The target is a carrier domain-containing protein from Actinomycetes.

Target sequence: MNTVDEFVELVSDELGLPLAPDDLRLTFDQLPGWNSVQLLTLMVALERSTARRVRMTDVLTATSLYEIYALVSDSEAAPLPRRAER

Starting nanobody, numbered sequentially: QVQLVESGGGLVQAGGSLRLSCAASGRIFSNTVLAWFRRAPGKEREFVAAIIVSDGSTYYTDSVKGRFTISRDHAKNTVSLQMNSLRPEDTAVYYCAAIYDEDDPSRYKVSWGQGTRVTVSA

In silico complex, binder last:
Amino acid sequence: MNTVDEFVELVSDELGLPLAPDDLRLTFDQLPGWNSVQLLTLMVALERSTARRVRMTDVLTATSLYEIYALVSDSEAAPLPRRAER
Amino acid sequence: QVQLVESGGGLVQAGGSLRLSCAASGRIFSNTVLAWFRRAPGKEREFVAAIIVSDGSTYYTDSVKGRFTISRDHAKNTVSLQMNSLRPEDTAVYYCAAIYDEDDPSRYKVSWGQGTRVTVSA
Repeated sequence: MNTVDEFVELVSDELGLPLAPDDLRLTFDQLPGWNSVQLLTLMVALERSTARRVRMTDVLTATSLYEIYALVSDSEAAPLPRRAER
Repeated sequence: QVQLVESGGGLVQAGGSLRLSCAASGRIFSNTVLAWFRRAPGKEREFVAAIIVSDGSTYYTDSVKGRFTISRDHAKNTVSLQMNSLRPEDTAVYYCAAIYDEDDPSRYKVSWGQGTRVTVSA
């Protein structure tokens, strides 16, 4: 089963964006058409589709769609390492 | 750039009501999302409600639908959360947030207020 393709399809359908799997690793500042309204739309769709398994504050701290995909795909809810800060 | 100050928190009995307000200062652009999050003791901050500035669309987490109402007063640049039928599980620090794009295109930012405490007693 290919969960990456399923995630790309979900995001593409919800946001109306033509996405390829390679786009998942772009940071949001490199992803054309991405903005705060699309982030909210995705957050709401994920809350519905994951039955609250994904925490929305983790989604807000993500810098790419791949980080959001990792949150969705991880059955133990272990977050991916974030970029070093501070 | 956007600064947020929450008010209206306090102690209330279960079944009661409370209205939170959030004053936003700075420019609010049409692509801004204004939201409420909350952090219960020992838990992570969770989404509660949001309103899209441009068209007034609202969103709620399932546990508050039908009990909480988010609204915006455009003239006073405030966002409010009317909380009805409060339960002890609603006890948390409530945060106002603005999710917006800066002038650097394709990046969003989140500005947080300092929070207002709500305690719902049985």

All structures and effects on binding here are computed, and none has been tested experimentally.

## Trial 1

With leucine in place of Ile99 and phenylalanine in place of Tyr108, the nanobody ties on predicted affinity with the starting design, which remains the template. Leu99 still meets the target's Leu60. Phe108 keeps the target's Phe28 and Leu39 but gives up Trp34 and Ser36, apparently at little cost.

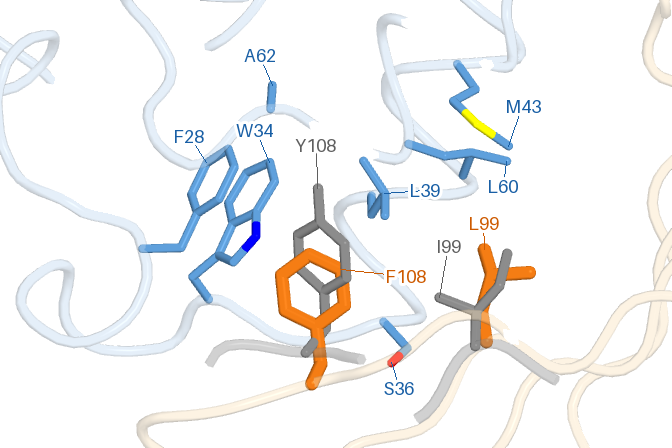
Phe108 and Leu99 near target Phe28, Trp34 and Leu60, with old side chains gray, new ones orange and the target blue. Only one of the repeated predictions is pictured each time, with dashes for its possible hydrogen bonds; the text follows the consensus of the predictions, so the two can differ.

## Trial 2

Modeling suggests that threonine in place of Asp101, with methionine in place of Ser106, diminishes binding. The original residues hydrogen-bond to the target backbone at Ser36 and Asp29, respectively. The variant cannot be placed reliably, so the fate of those bonds is unknown.

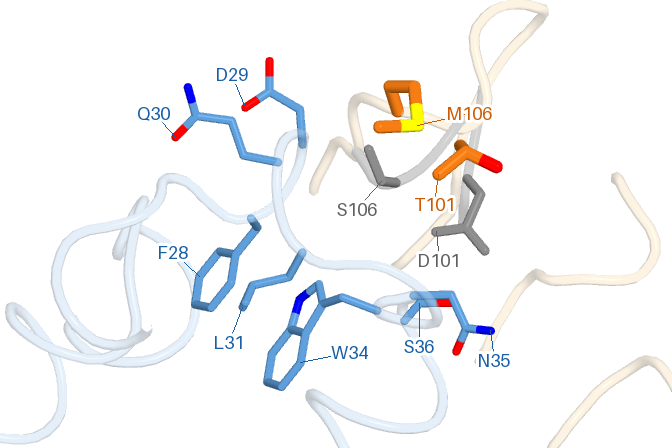
Met106 and Thr101 near target Asp29, Asn35 and Ser36.

## Trial 3

With leucine in place of both Tyr100 and Ser106, predicted affinity seems about the same as the template's. Tyr100 only grazes the target, leaving little to lose. Leu106 still touches the target's Asp29, though without the backbone hydrogen bond. Neither change is kept.

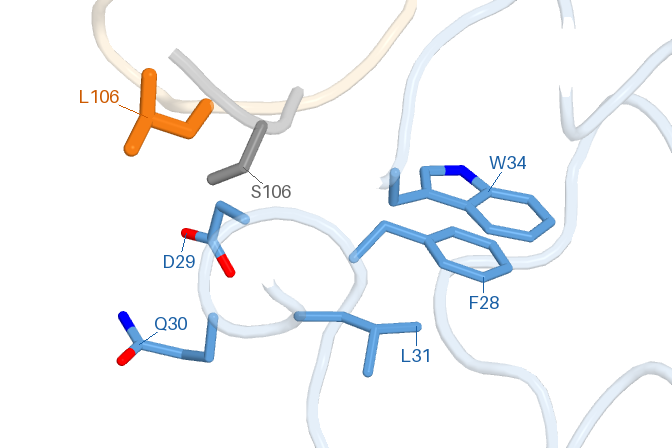
Leu106 near target Phe28, Asp29 and Trp34.

## Trial 4

The variant with asparagine in place of Asp101 and tyrosine in place of Val110 loses to the template on predicted affinity. Removing a charge beside the target's Asn35 or crowding its Leu60 could be responsible, but no dependable complex emerges to tell us.

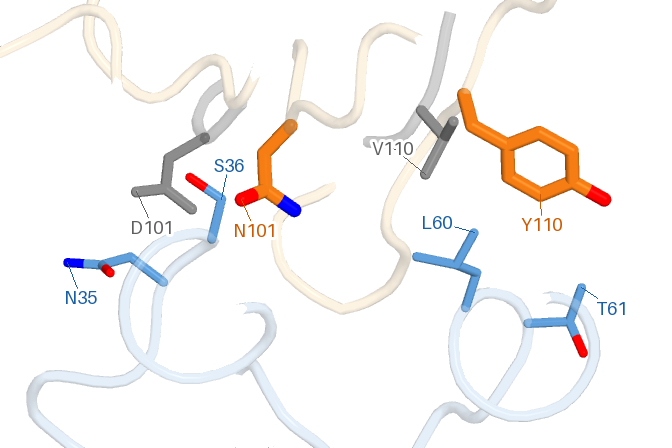
Asn101 and Tyr110 near target Asn35, Ser36 and Leu60.

## Trial 5

According to the model, leucine in place of Ala50, glutamine in place of Tyr59 and lysine in place of Ser106 likely weaken binding. Ala50 and Tyr59 both cover the target's Leu40, where extra bulk or polarity may fit poorly, although the variant's placement is uncertain.

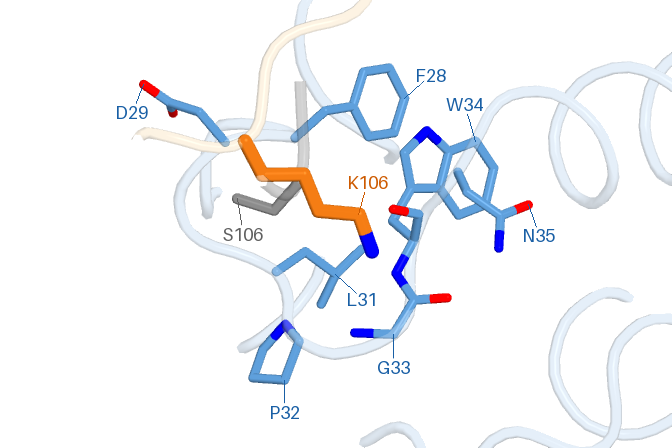
Lys106, overlaid on the template's pose, near target Asp29 and Trp34.

## Trial 6

With glycine in place of Asp104 and glutamine in place of Tyr108, predicted affinity is far higher than the template's. Gln108 trades aromatic packing for a hydrogen bond to the target's Trp34 while retaining Leu39, and Gly104 just brushes its Asp29. The binder's Tyr100 and Asp101 gain hydrogen bonds to target Ser36 as its Asn31 loses one. A slimmer side chain and a flexible glycine may together let CDR3 settle better. This becomes the template.

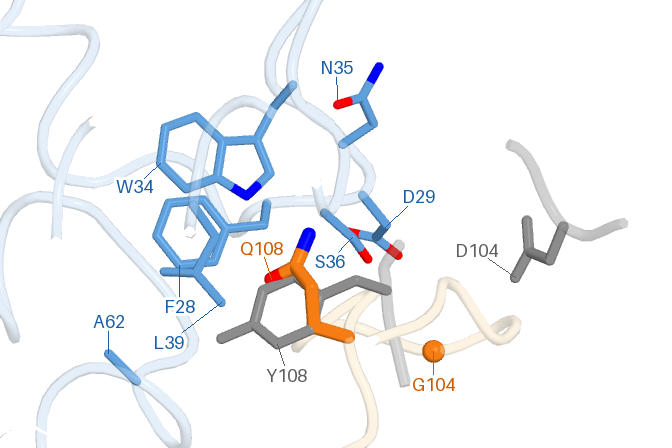
Gln108 and Gly104 near target Asp29, Trp34 and Leu39.

## Trial 7

Against the new template, leucine in place of Ser106 with asparagine in place of Arg107 loses on computed affinity. Arg107 lies against the target's Phe28, Asp29 and Trp34, whereas Asn107 finds no lasting partner. Residue 106 moves from target Thr63 to Asp29, and the binder's Pro105 loses its backbone bond to target Phe28, suggesting a loosened loop.

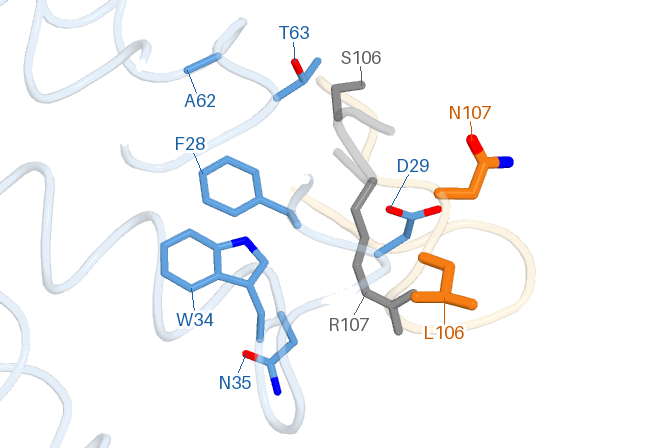
Asn107 and Leu106 near target Phe28, Asp29, Trp34 and Thr63.

## Trial 8

The model indicates that serine in place of Gly104, with aspartate in place of Ser106, reduces binding. Residue 106 leaves the target's Thr63, and the binder's Pro105 and Arg107 release target Phe28. Lost flexibility could contribute, as could a carboxylate near the target's Asp29.

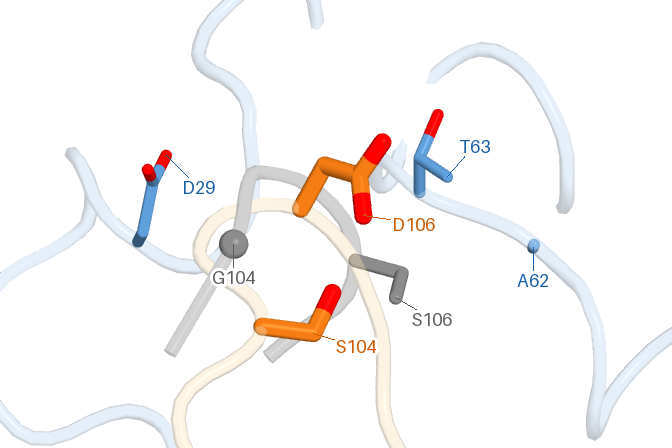
Asp106 and Ser104 near target Asp29, Ala62 and Thr63.

## Trial 9

With proline in place of Asp103 and serine in place of Pro105, modeled affinity appears higher than the template's. Residue 103 has no stable target contact either way, so any contribution is probably through loop shape. Contact with target Thr27 and the backbone bond to Phe28 pass from binder residue 105 to Ser106. The binder's Thr61 also gains a hydrogen bond to target Arg52, while its Arg107 loses some contacts. Both changes enter the template.

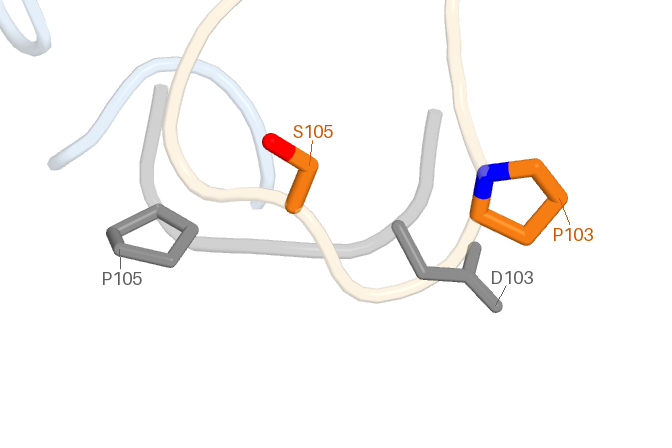
Ser105 and Pro103, with the previous binder overlaid on the new pose.

## Trial 10

The variant with phenylalanine in place of both Tyr59 and Tyr100, and glycine in place of Asp101, loses heavily on predicted affinity. Phe59 keeps the target's Leu40 but not Val44, and Gly101 abandons its Asn35 and Ser36. Hydrogen bonds to target Phe28 and Trp34 also disappear, suggesting that the disturbance spreads along CDR3.

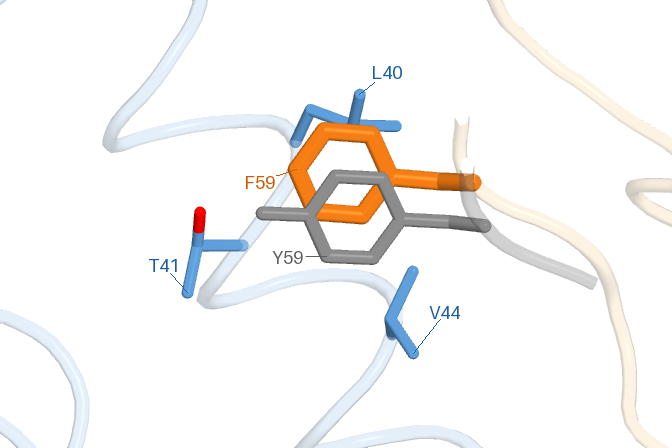
Phe59 near target Leu40, Thr41 and Val44.

## Trial 11

By the model's account, alanine in place of Val53, glycine in place of Ser54 and tyrosine in place of Gln108 likely diminish binding greatly. Positions 53 and 54 have no steady partners before or after. Tyr108 still hydrogen-bonds to the target's Trp34 and adds packing on Phe28, yet the binder's Ser106 loses its backbone bond to that same Phe28. The ring may gain its contacts at the loop's expense.

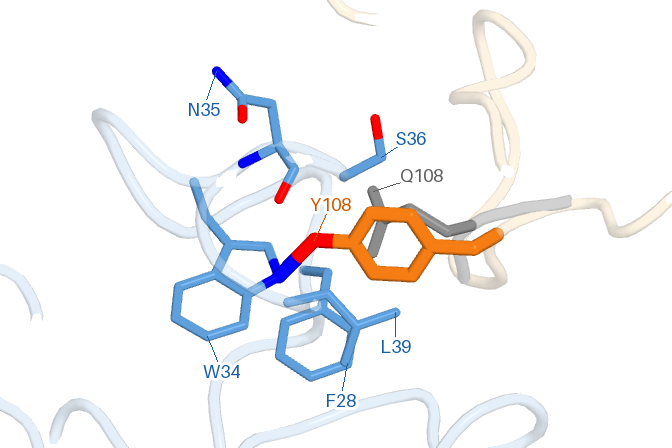
Tyr108 near target Phe28, Trp34 and Leu39.

## Trial 12

With glutamate in place of Asp101 and phenylalanine in place of Gln108, expected affinity is far below the template's. Glu101 preserves the contacts with target Asn35 and Ser36. Phe108 cannot hydrogen-bond to the target's Trp34 as glutamine does, and again a ring reaches target Phe28 while the binder's Ser106 loses its backbone bond there.

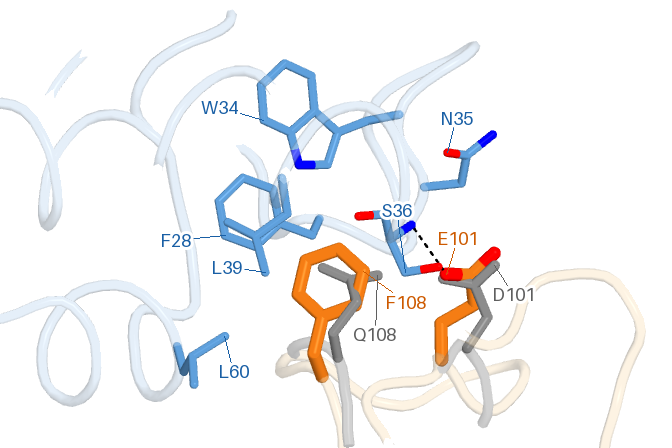
Phe108 and Glu101 near target Phe28, Trp34 and Asn35.

## Trial 13

The variant with glycine in place of Ser54, leucine in place of Ser106 and asparagine in place of Arg107 wins on predicted affinity and becomes the template. Gly54 stays out of the interface. Leu106 extends backbone pairing from the target's Phe28 to include Asp29, and Asn107 bonds to the target backbone at Ala62 as well as Thr61. The same pair fares worse in trial 7, but residue 107 has since moved toward target Thr63, where a short amide may fit better.

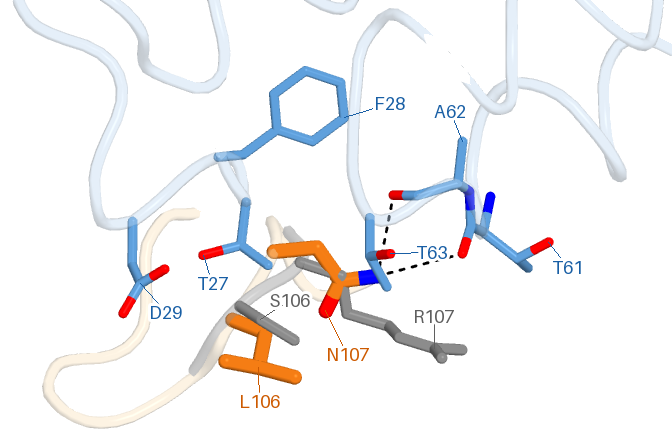
Leu106 and Asn107 near target Phe28, Asp29, Thr61 and Ala62.

## Trial 14

Modeling suggests that tryptophan in place of Ile52, with leucine in place of Tyr59, sharply weakens binding. Between them, the original residues cover Val37, Leu40 and Val44 on a target helix. The variant has no trustworthy pose, but both replacements are hydrophobic, so shape probably matters here too.

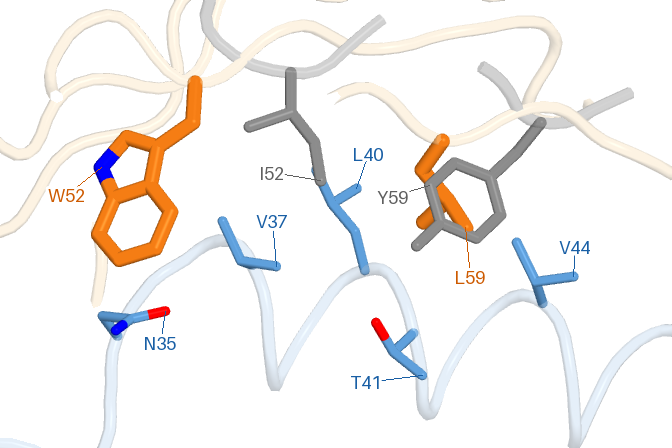
Leu59 and Trp52 near target Val37, Leu40 and Val44.

## Trial 15

With threonine in place of Val33, asparagine in place of Tyr59 and leucine in place of Ile99, computed affinity looks far lower than the template's. The binding geometry is unresolved. Since Leu99 is tolerated beside the target's Leu60 in trial 1, added polarity at positions 33 and 59, over target Leu40, is the likelier cause.

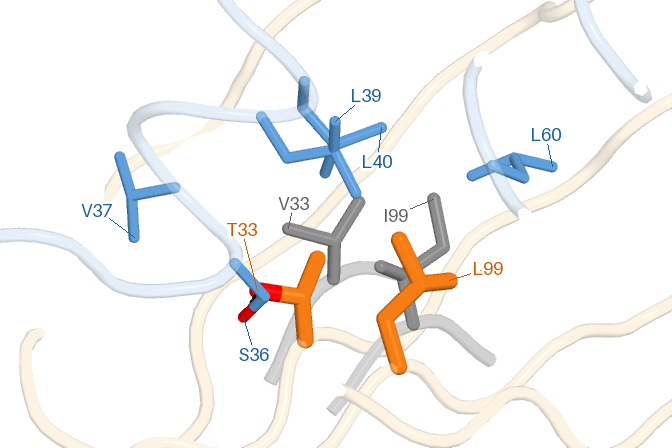
Leu99 and Thr33 near target Ser36, Leu40 and Leu60.

## Trial 16

Serine in place of both Phe29 and Leu106 roughly ties with the template on predicted affinity and is not carried forward. Position 29 stays off the interface. Ser106 keeps the backbone bond to target Phe28, while the loop's bonds to target Asp29 and Ala62 lapse, so those two may be dispensable.

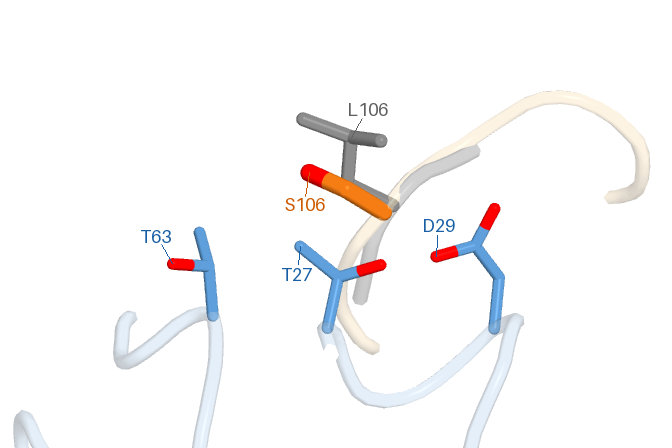
Ser106 near target Thr27, Asp29 and Thr63.

## Trial 17

In the model, threonine in place of Leu106 with isoleucine in place of Gln108 likely diminishes binding substantially. Ile108 touches the same target residues as glutamine but lacks the hydrogen bond to Trp34. Thr106 loses backbone pairing with target Phe28 and Asp29, and some bonds to target Ser36 and Thr61 go too. Two β-branched residues may distort the loop.

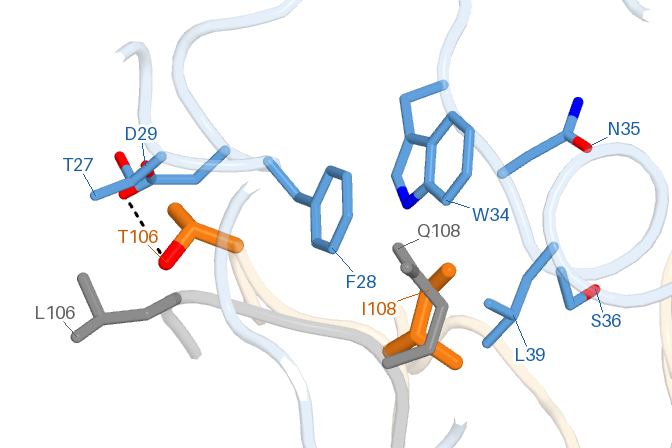
Ile108 and Thr106 near target Phe28, Asp29 and Trp34.

## The final design

The best design comes from trial 13 and is predicted to bind far better than the start. It carries Gly54, Pro103, Gly104, Ser105, Leu106, Asn107 and Gln108.

Final sequence: QVQLVESGGGLVQAGGSLRLSCAASGRIFSNTVLAWFRRAPGKEREFVAAIIVGDGSTYYTDSVKGRFTISRDHAKNTVSLQMNSLRPEDTAVYYCAAIYDEPGSLNQKVSWGQGTRVTVSA

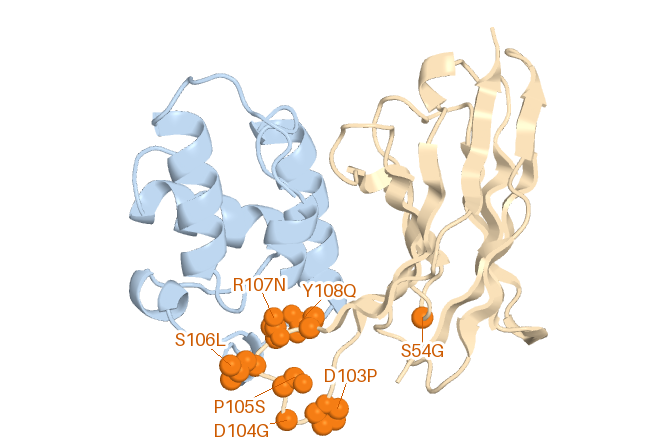
The final complex, with the target pale blue, the binder pale orange and changed side chains as orange spheres.

The predictions favor keeping the target's hydrophobic helical surface covered. The binder's Val33, Ala50, Ile52 and Tyr59 surround target Leu40, its Phe37 and Phe47 meet Met43, and its Ile99, Val110 and Trp112 cover Leu60. Nearby, the binder's Glu44 and Glu46 form salt bridges with target Arg55 and Arg52.

In CDR3, they favor compact polar side chains and backbone pairing: Asp101 at the target's Ser36, Gln108 at its Trp34, and Asn107, once the loop is reshaped, at its Thr61 and Ala62. Position 106 accepts leucine or serine, either of which pairs with the backbone of target Phe28.

Because the changes come in groups, individual effects remain inferences. Still, the predictions argue against added bulk or polarity over target Leu40, replacing the binder's Asp101, and putting an aromatic or β-branched residue in place of its Gln108.